Q: The target is a Knr4/Smi1-like domain-containing protein from Bacillota, and the binder is a nanobody, numbered sequentially along its chain.

Target sequence: MELDELIAFIHEHSDDTDFTGGIPDADIEKIERELKVEFPQSYKWFLNNYGSGGLFGVDILGYGKSSIPSVVSNTERLRNLGLPPEYIVIENCEEFFYCIDAGTLLDGDCPIISWDRVAGFSGKRADNFYDFLSNRLSEAKENWDEDF

Starting nanobody: EVQLVESGGRLVRTGGSLRLSCAASGFTSNYWIIGWFRQAPGKEREVVAAVKWNSGKTWHADFVKGRFTISRDNAKNTVYLQMNSLKPEDTAVYYCAAVRGHKGPTDPEAYLYWGQGTQVTVSS

A: All structures and binding outcomes here are a model's predictions, and none is measured in an experiment.

Q: What happens with the swaps G104L and Y113G in the binder's CDR3 loop?

A: Neither G104 nor Y113 has a steady contact with the target. The mutant is predicted to bind worse, and the model cannot place it reliably. Losing a flexible glycine and an aromatic ring may change the loop's shape, but the contacts offer no explanation.

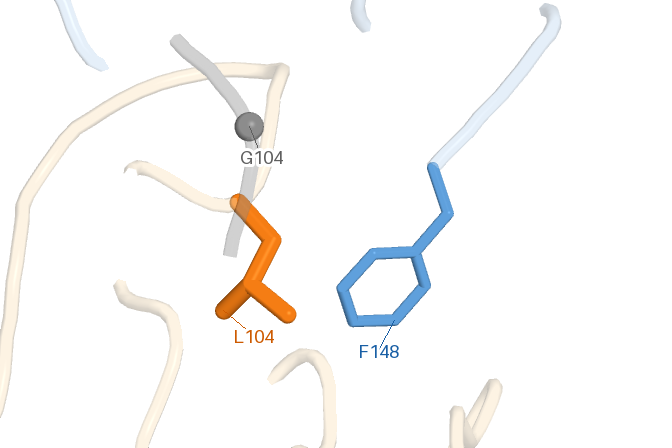
G104L is shown near target F148, with the old side chain gray, the new one orange and the target blue. Here and below, any dashes link polar atoms that lie close in one sampled model; the text goes by what most predictions agree on, which may be fewer bonds.

Q: What about T58S in CDR2 with G101L in CDR3?

A: T58 grazes target F148, while G101 lightly touches target F56, G57 and W144. The predicted effect is negative, with no dependable bound structure. Leucine may crowd a spot where glycine fits, though the serine could also contribute.

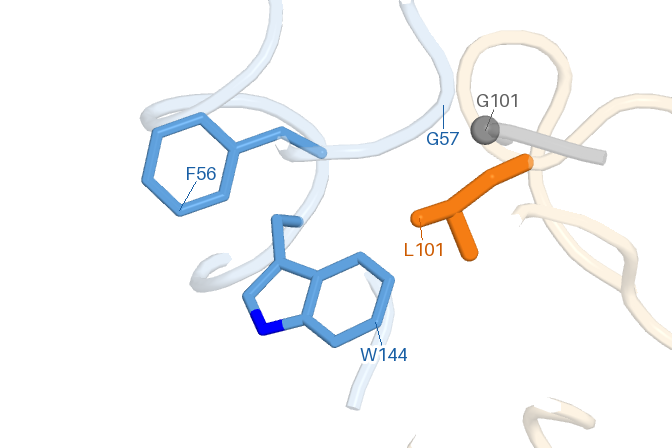
G101L is shown with target F56, G57 and W144.

Q: How does N30Y in CDR1 fare?

A: N30 only brushes target W144. By the model, the mutant is less likely to bind, and its position on the target is uncertain. A large ring may suit this edge of the interface less well than a small amide.

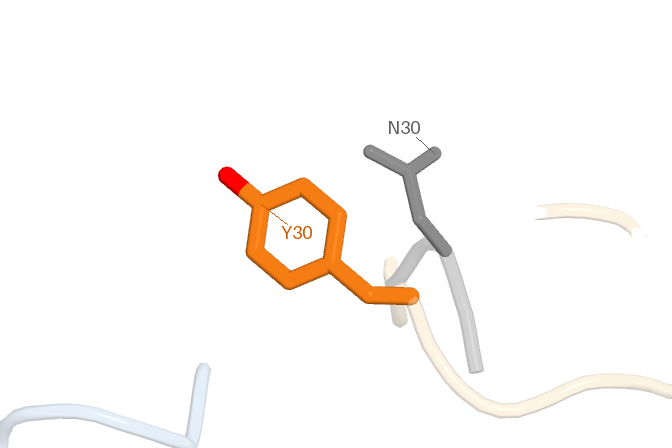
N30Y is shown, with no target residue near enough to draw.

Q: And N30D together with W59F in CDR2?

A: N30 is at the fringe of target W144, and binder W59 rests against target F148. The pair is computed to be unfavorable and yields no trustworthy placement. The smaller ring might cover F148 less well, or the new negative charge might be unwelcome.

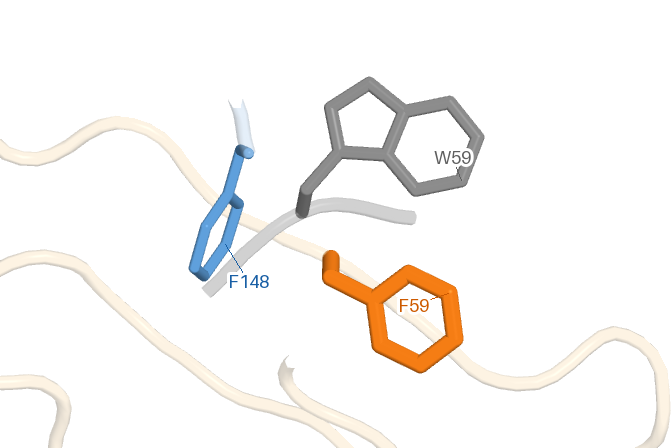
W59F is shown with target F148.

Q: What does H102I do in CDR3?

A: H102 makes faint contact with target N143 and W144. With isoleucine, the nanobody is predicted to bind worse. Its new contacts cannot be read with confidence, but the position may prefer a polar side chain that can form hydrogen bonds.

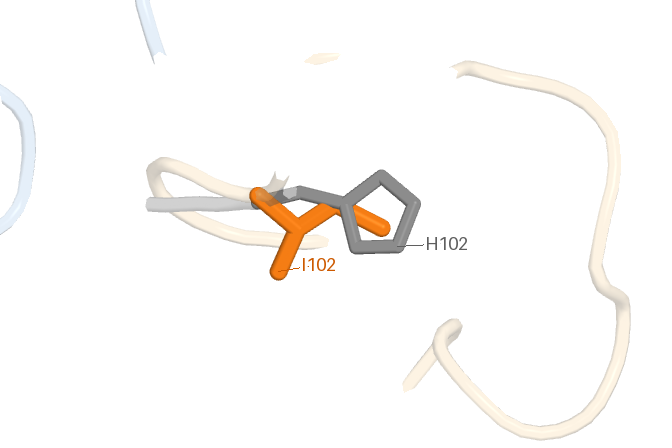
H102I is shown, with no target residue in drawing range.

Q: Suppose N54D in CDR2 is paired with G101I?

A: Binder N54 lies against target W144, and G101 skims that ring along with target F56 and G57. The predicted effect is negative, and no clear binding geometry emerges. A charge beside the ring or a branched side chain replacing glycine could each be responsible.

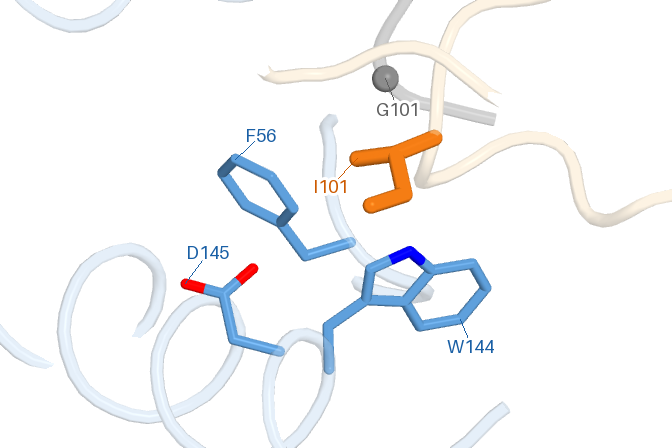
G101I is shown with target F56, W144 and D145.

Q: What comes of W32Q in CDR1 with K52W in CDR2?

A: W32 hardly reaches target W144. K52 lies against target W144 and F148 and hydrogen bonds to the backbone of both. This mutant is predicted to bind far worse, with no reliable placement. Tryptophan probably cannot reproduce the bonds of lysine's amino group, and removing W32 may also disturb CDR1.

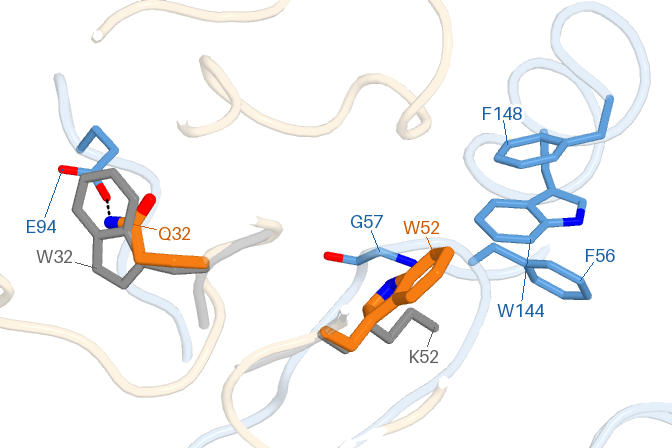
K52W and W32Q are shown with target F56, G57, E94, W144 and F148.

Q: What does N30D do alone?

A: N30 has just its light touch on target W144. The swap is computed to be unfavorable, leaving the bound arrangement uncertain. Aspartate may be repelled by this acidic target. Since it is unfavorable alone, the earlier pairing tells us little about W59F.

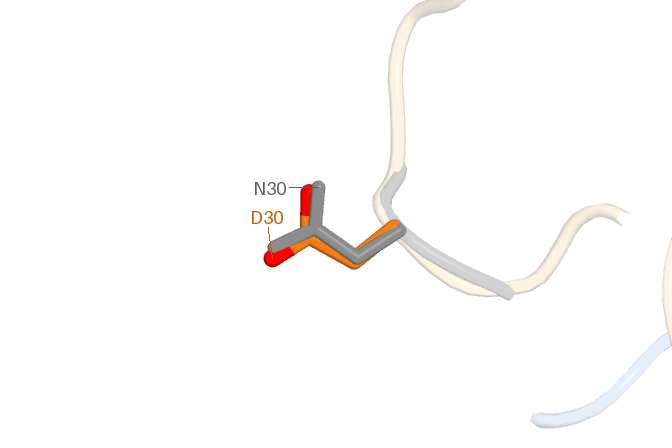
N30D is shown, with no target residue close enough to include.

Q: How about V51I in CDR2 with G101Y?

A: V51 grazes target F148, and G101 sits lightly against target F56, G57 and W144. The model rates this mutant less likely to bind and finds no convincing fit, so the start remains the best design so far. Crowding at 101 would fit leucine, isoleucine and tyrosine alike, although each comes with a second swap.

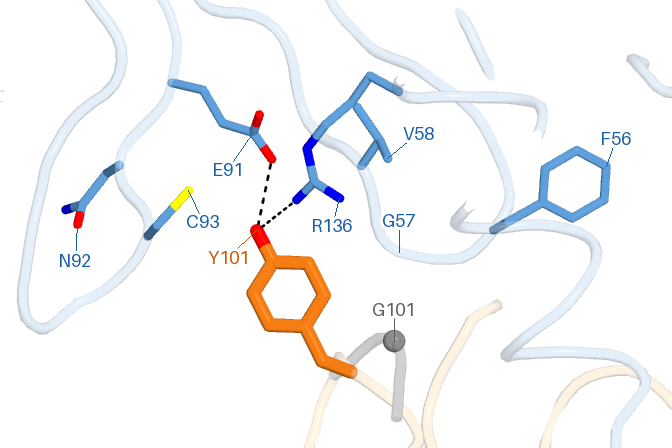
G101Y is shown with target residues including F56, G57, N92 and R136.

Q: What happens with Y31W in CDR1?

A: Y31 nestles against target L55, F56 and W144. The mutant is predicted to bind far better and becomes the best design so far. W31 keeps those contacts and adds a hydrogen bond to target D18. The larger ring probably suits the hydrophobic patch while presenting its NH to the aspartate. Elsewhere, binder H102 gains a hydrogen bond to the backbone of target E146, and binder P105 now meets target D147.

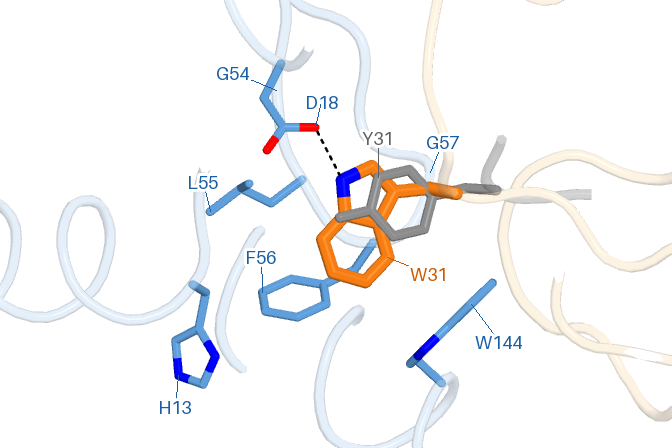
Y31W is shown with target residues including D18, L55, F56 and W144.

Q: With W31 carried forward, what do K52R and G101I do?

A: K52 still holds target W144 and F148 through packing and backbone hydrogen bonds, while G101 brushes target F56, G57 and W144. The predicted effect is strongly negative, and the complex is too uncertain to read. Arginine keeps the charge, but its broader tip may fit poorly. Isoleucine at 101 could also account for the loss.

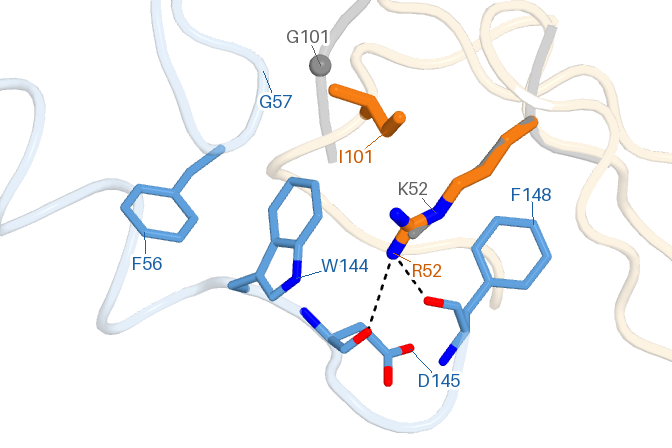
K52R and G101I are shown with target F56, G57, W144, D145 and F148.

Q: And W31V with G101Y?

A: W31 bonds to target D18 and covers target L55, F56 and W144, beside G101's faint contacts with target F56, G57 and W144. The pair is computed to be highly unfavorable, with no dependable placement. Valine cannot supply the side-chain hydrogen bond and probably covers little of the patch, while tyrosine may add crowding.

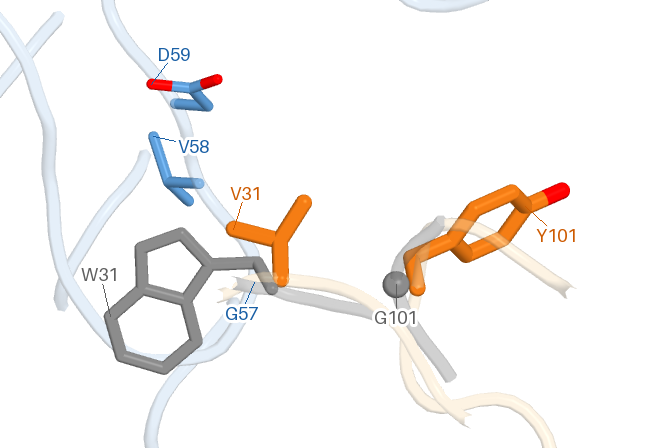
W31V and G101Y are shown with target G57, V58 and D59.

Q: What about K52L by itself?

A: K52 packs against target W144 and F148 and bonds to their backbone. The mutant is predicted to bind far worse. Leucine still touches both residues, plus target D145, but the hydrogen bonds are gone. This single swap suggests that hydrophobic contact is not enough here, and that lysine's amino group matters.

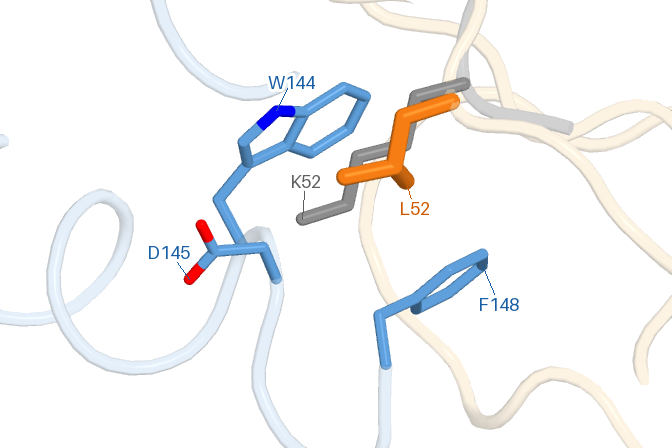
K52L is shown with target W144, D145 and F148.

Q: How do N30R and W31Y fare together in CDR1?

A: N30 now skims target D15, T17 and W144. W31 has its bond to target D18 and its packing against L55, F56 and W144. By the model, the mutant is less likely to bind, so neither swap is kept.

R30 forms salt bridges with target D15 and D18 and bonds to the backbone of target H13. Y31 keeps the packing and adds target G57, but lacks the D18 bond. Other contacts appear, including binder Y113 with target E94, while those of binder H102 with target E146 and binder P105 with target D147 disappear. The new interactions apparently do not make up for losing tryptophan.

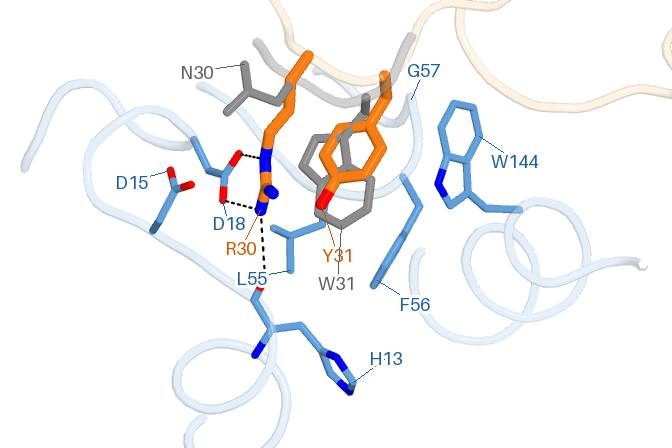
W31Y and N30R are shown with target residues including H13, D15, D18, F56 and W144.

Q: What do P105N and L112N do in CDR3?

A: P105 rests on target D147 and F148, and L112 lies against target E94. The predicted effect is positive, making this the best design so far. N105 keeps proline's contacts, and N112 hydrogen bonds to E94. An amide plausibly suits that carboxylate better than leucine does, but replacing proline may also relax the loop, so neither swap gets sole credit.

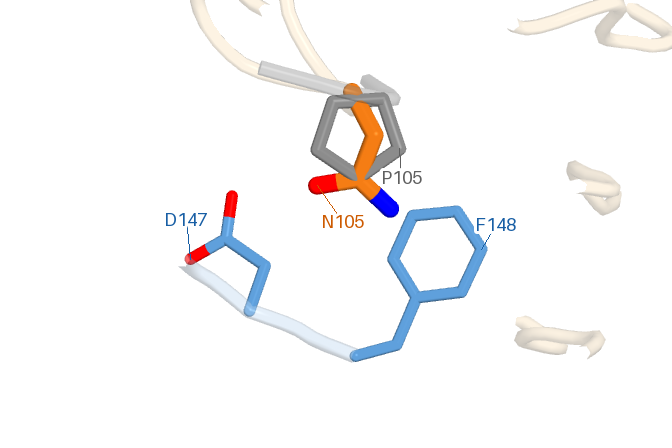
P105N is shown with target D147 and F148.

Q: On that design, what is the effect of W31Y with N54D?

A: W31 bonds to target D18 and lies on target L55, F56 and W144, and binder N54 also leans on W144. This mutant is predicted to bind far worse. Y31 retains the packing without the D18 bond, while binder D54 keeps its contact with W144 and adds a hydrogen bond to it.

Binder K57 gains a salt bridge with target D147, and binder K52 trades its backbone bond at target F148 for one at E146. Binder R100 and H102 lose their bonds to the backbone of target G57 and N143, respectively. Losing W31 is a likely contributor, given the other results with tyrosine, but the aspartate's share is unclear.

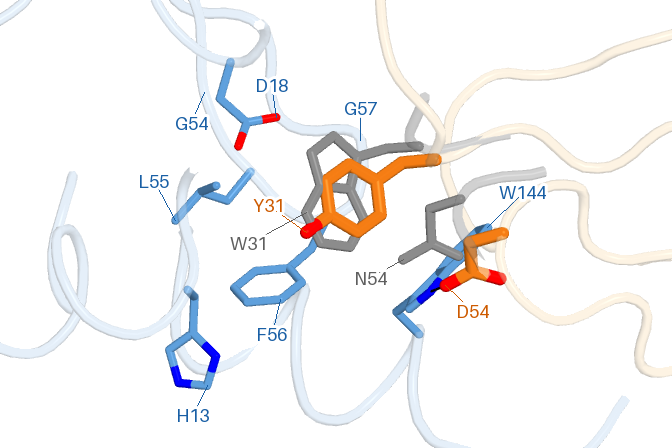
W31Y and N54D are shown with target residues including D18, L55, F56 and W144.

Q: What about N30S with K52R?

A: N30 lightly touches target T17 and W144, and K52 has its packing and backbone bonds at target W144 and F148. The combination is computed to be very unfavorable, and the model settles on no clear complex. Both mutants carrying R52 fare much worse, hinting that positive charge alone cannot replace lysine, though neither isolates that swap.

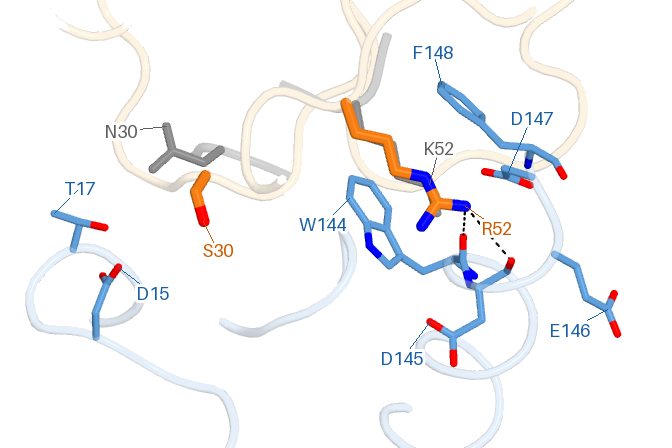
K52R and N30S are shown with target residues including D15, T17, W144 and F148.

Q: And H102S with N105H in CDR3?

A: In the best design so far, H102 lies against target N143, W144, E146 and D147, with hydrogen bonds to D147 and the backbone of N143 and E146. N105 rests on target D147 and F148. The mutant is predicted to bind better, and both swaps are kept.

S102 retains histidine's contacts except those with E146. H105 keeps the packing and adds hydrogen bonds to D147 through both its backbone and its side chain. Binder A50 now meets target F148 and binder K52 bonds to the backbone of D147, while binder R100 loses its salt bridge with target D59. The smaller serine may let the loop settle around the target's tail as histidine engages D147, but their effects cannot be separated.

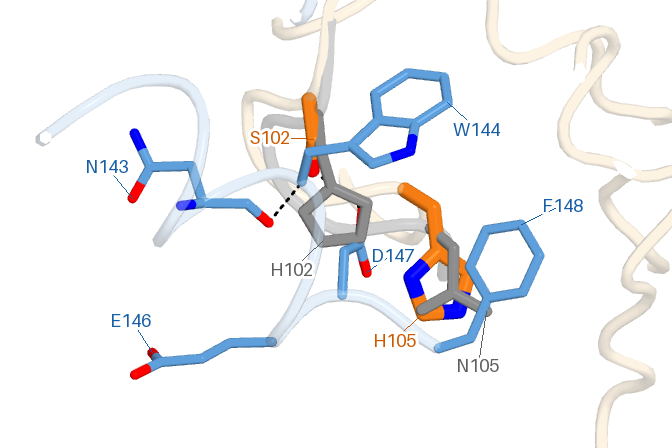
H102S and N105H are shown with target N143, W144, E146, D147 and F148.

Q: Which design comes out best overall?

A: The one carrying Y31W, H102S, P105H and L112N relative to the start. It is predicted to bind far better than the starting nanobody, and its interface is modelled with confidence.

Final nanobody: EVQLVESGGRLVRTGGSLRLSCAASGFTSNWWIIGWFRQAPGKEREVVAAVKWNSGKTWHADFVKGRFTISRDNAKNTVYLQMNSLKPEDTAVYYCAAVRGSKGHTDPEAYNYWGQGTQVTVSS

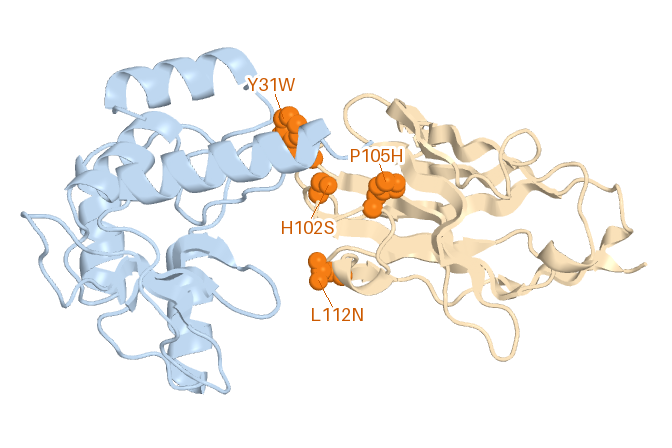
The whole final complex is shown with the target pale blue, the binder pale orange and the side chains that differ from the start as orange spheres.

Q: What does this target want from a binder?

A: The predictions favor covering its hydrophobic residues while hydrogen bonding to the nearby acids and backbone. The clearest preferences are tryptophan at binder position 31, which spans target L55, F56 and W144 and reaches D18, and lysine at 52, which bonds to the backbone of target W144, D147 and F148. Binder I33, A50, N54, K57 and W59 complete the packing around target W144 and F148.

In CDR3, the predictions favor polar side chains: serine at 102 and histidine at 105 around target D147, and asparagine at 112 beside target E94, all supported by paired swaps. In the final model, binder N112 rests against E94 while binder Y113 supplies the hydrogen bond, and binder R100 bonds to the backbone of target G57 and N92.

They disfavor replacing the binder's W31 or K52, putting isoleucine at 102, and putting aspartate or tyrosine at 30. Bulky replacements for binder G101 also look best avoided, although that evidence comes only from double mutants.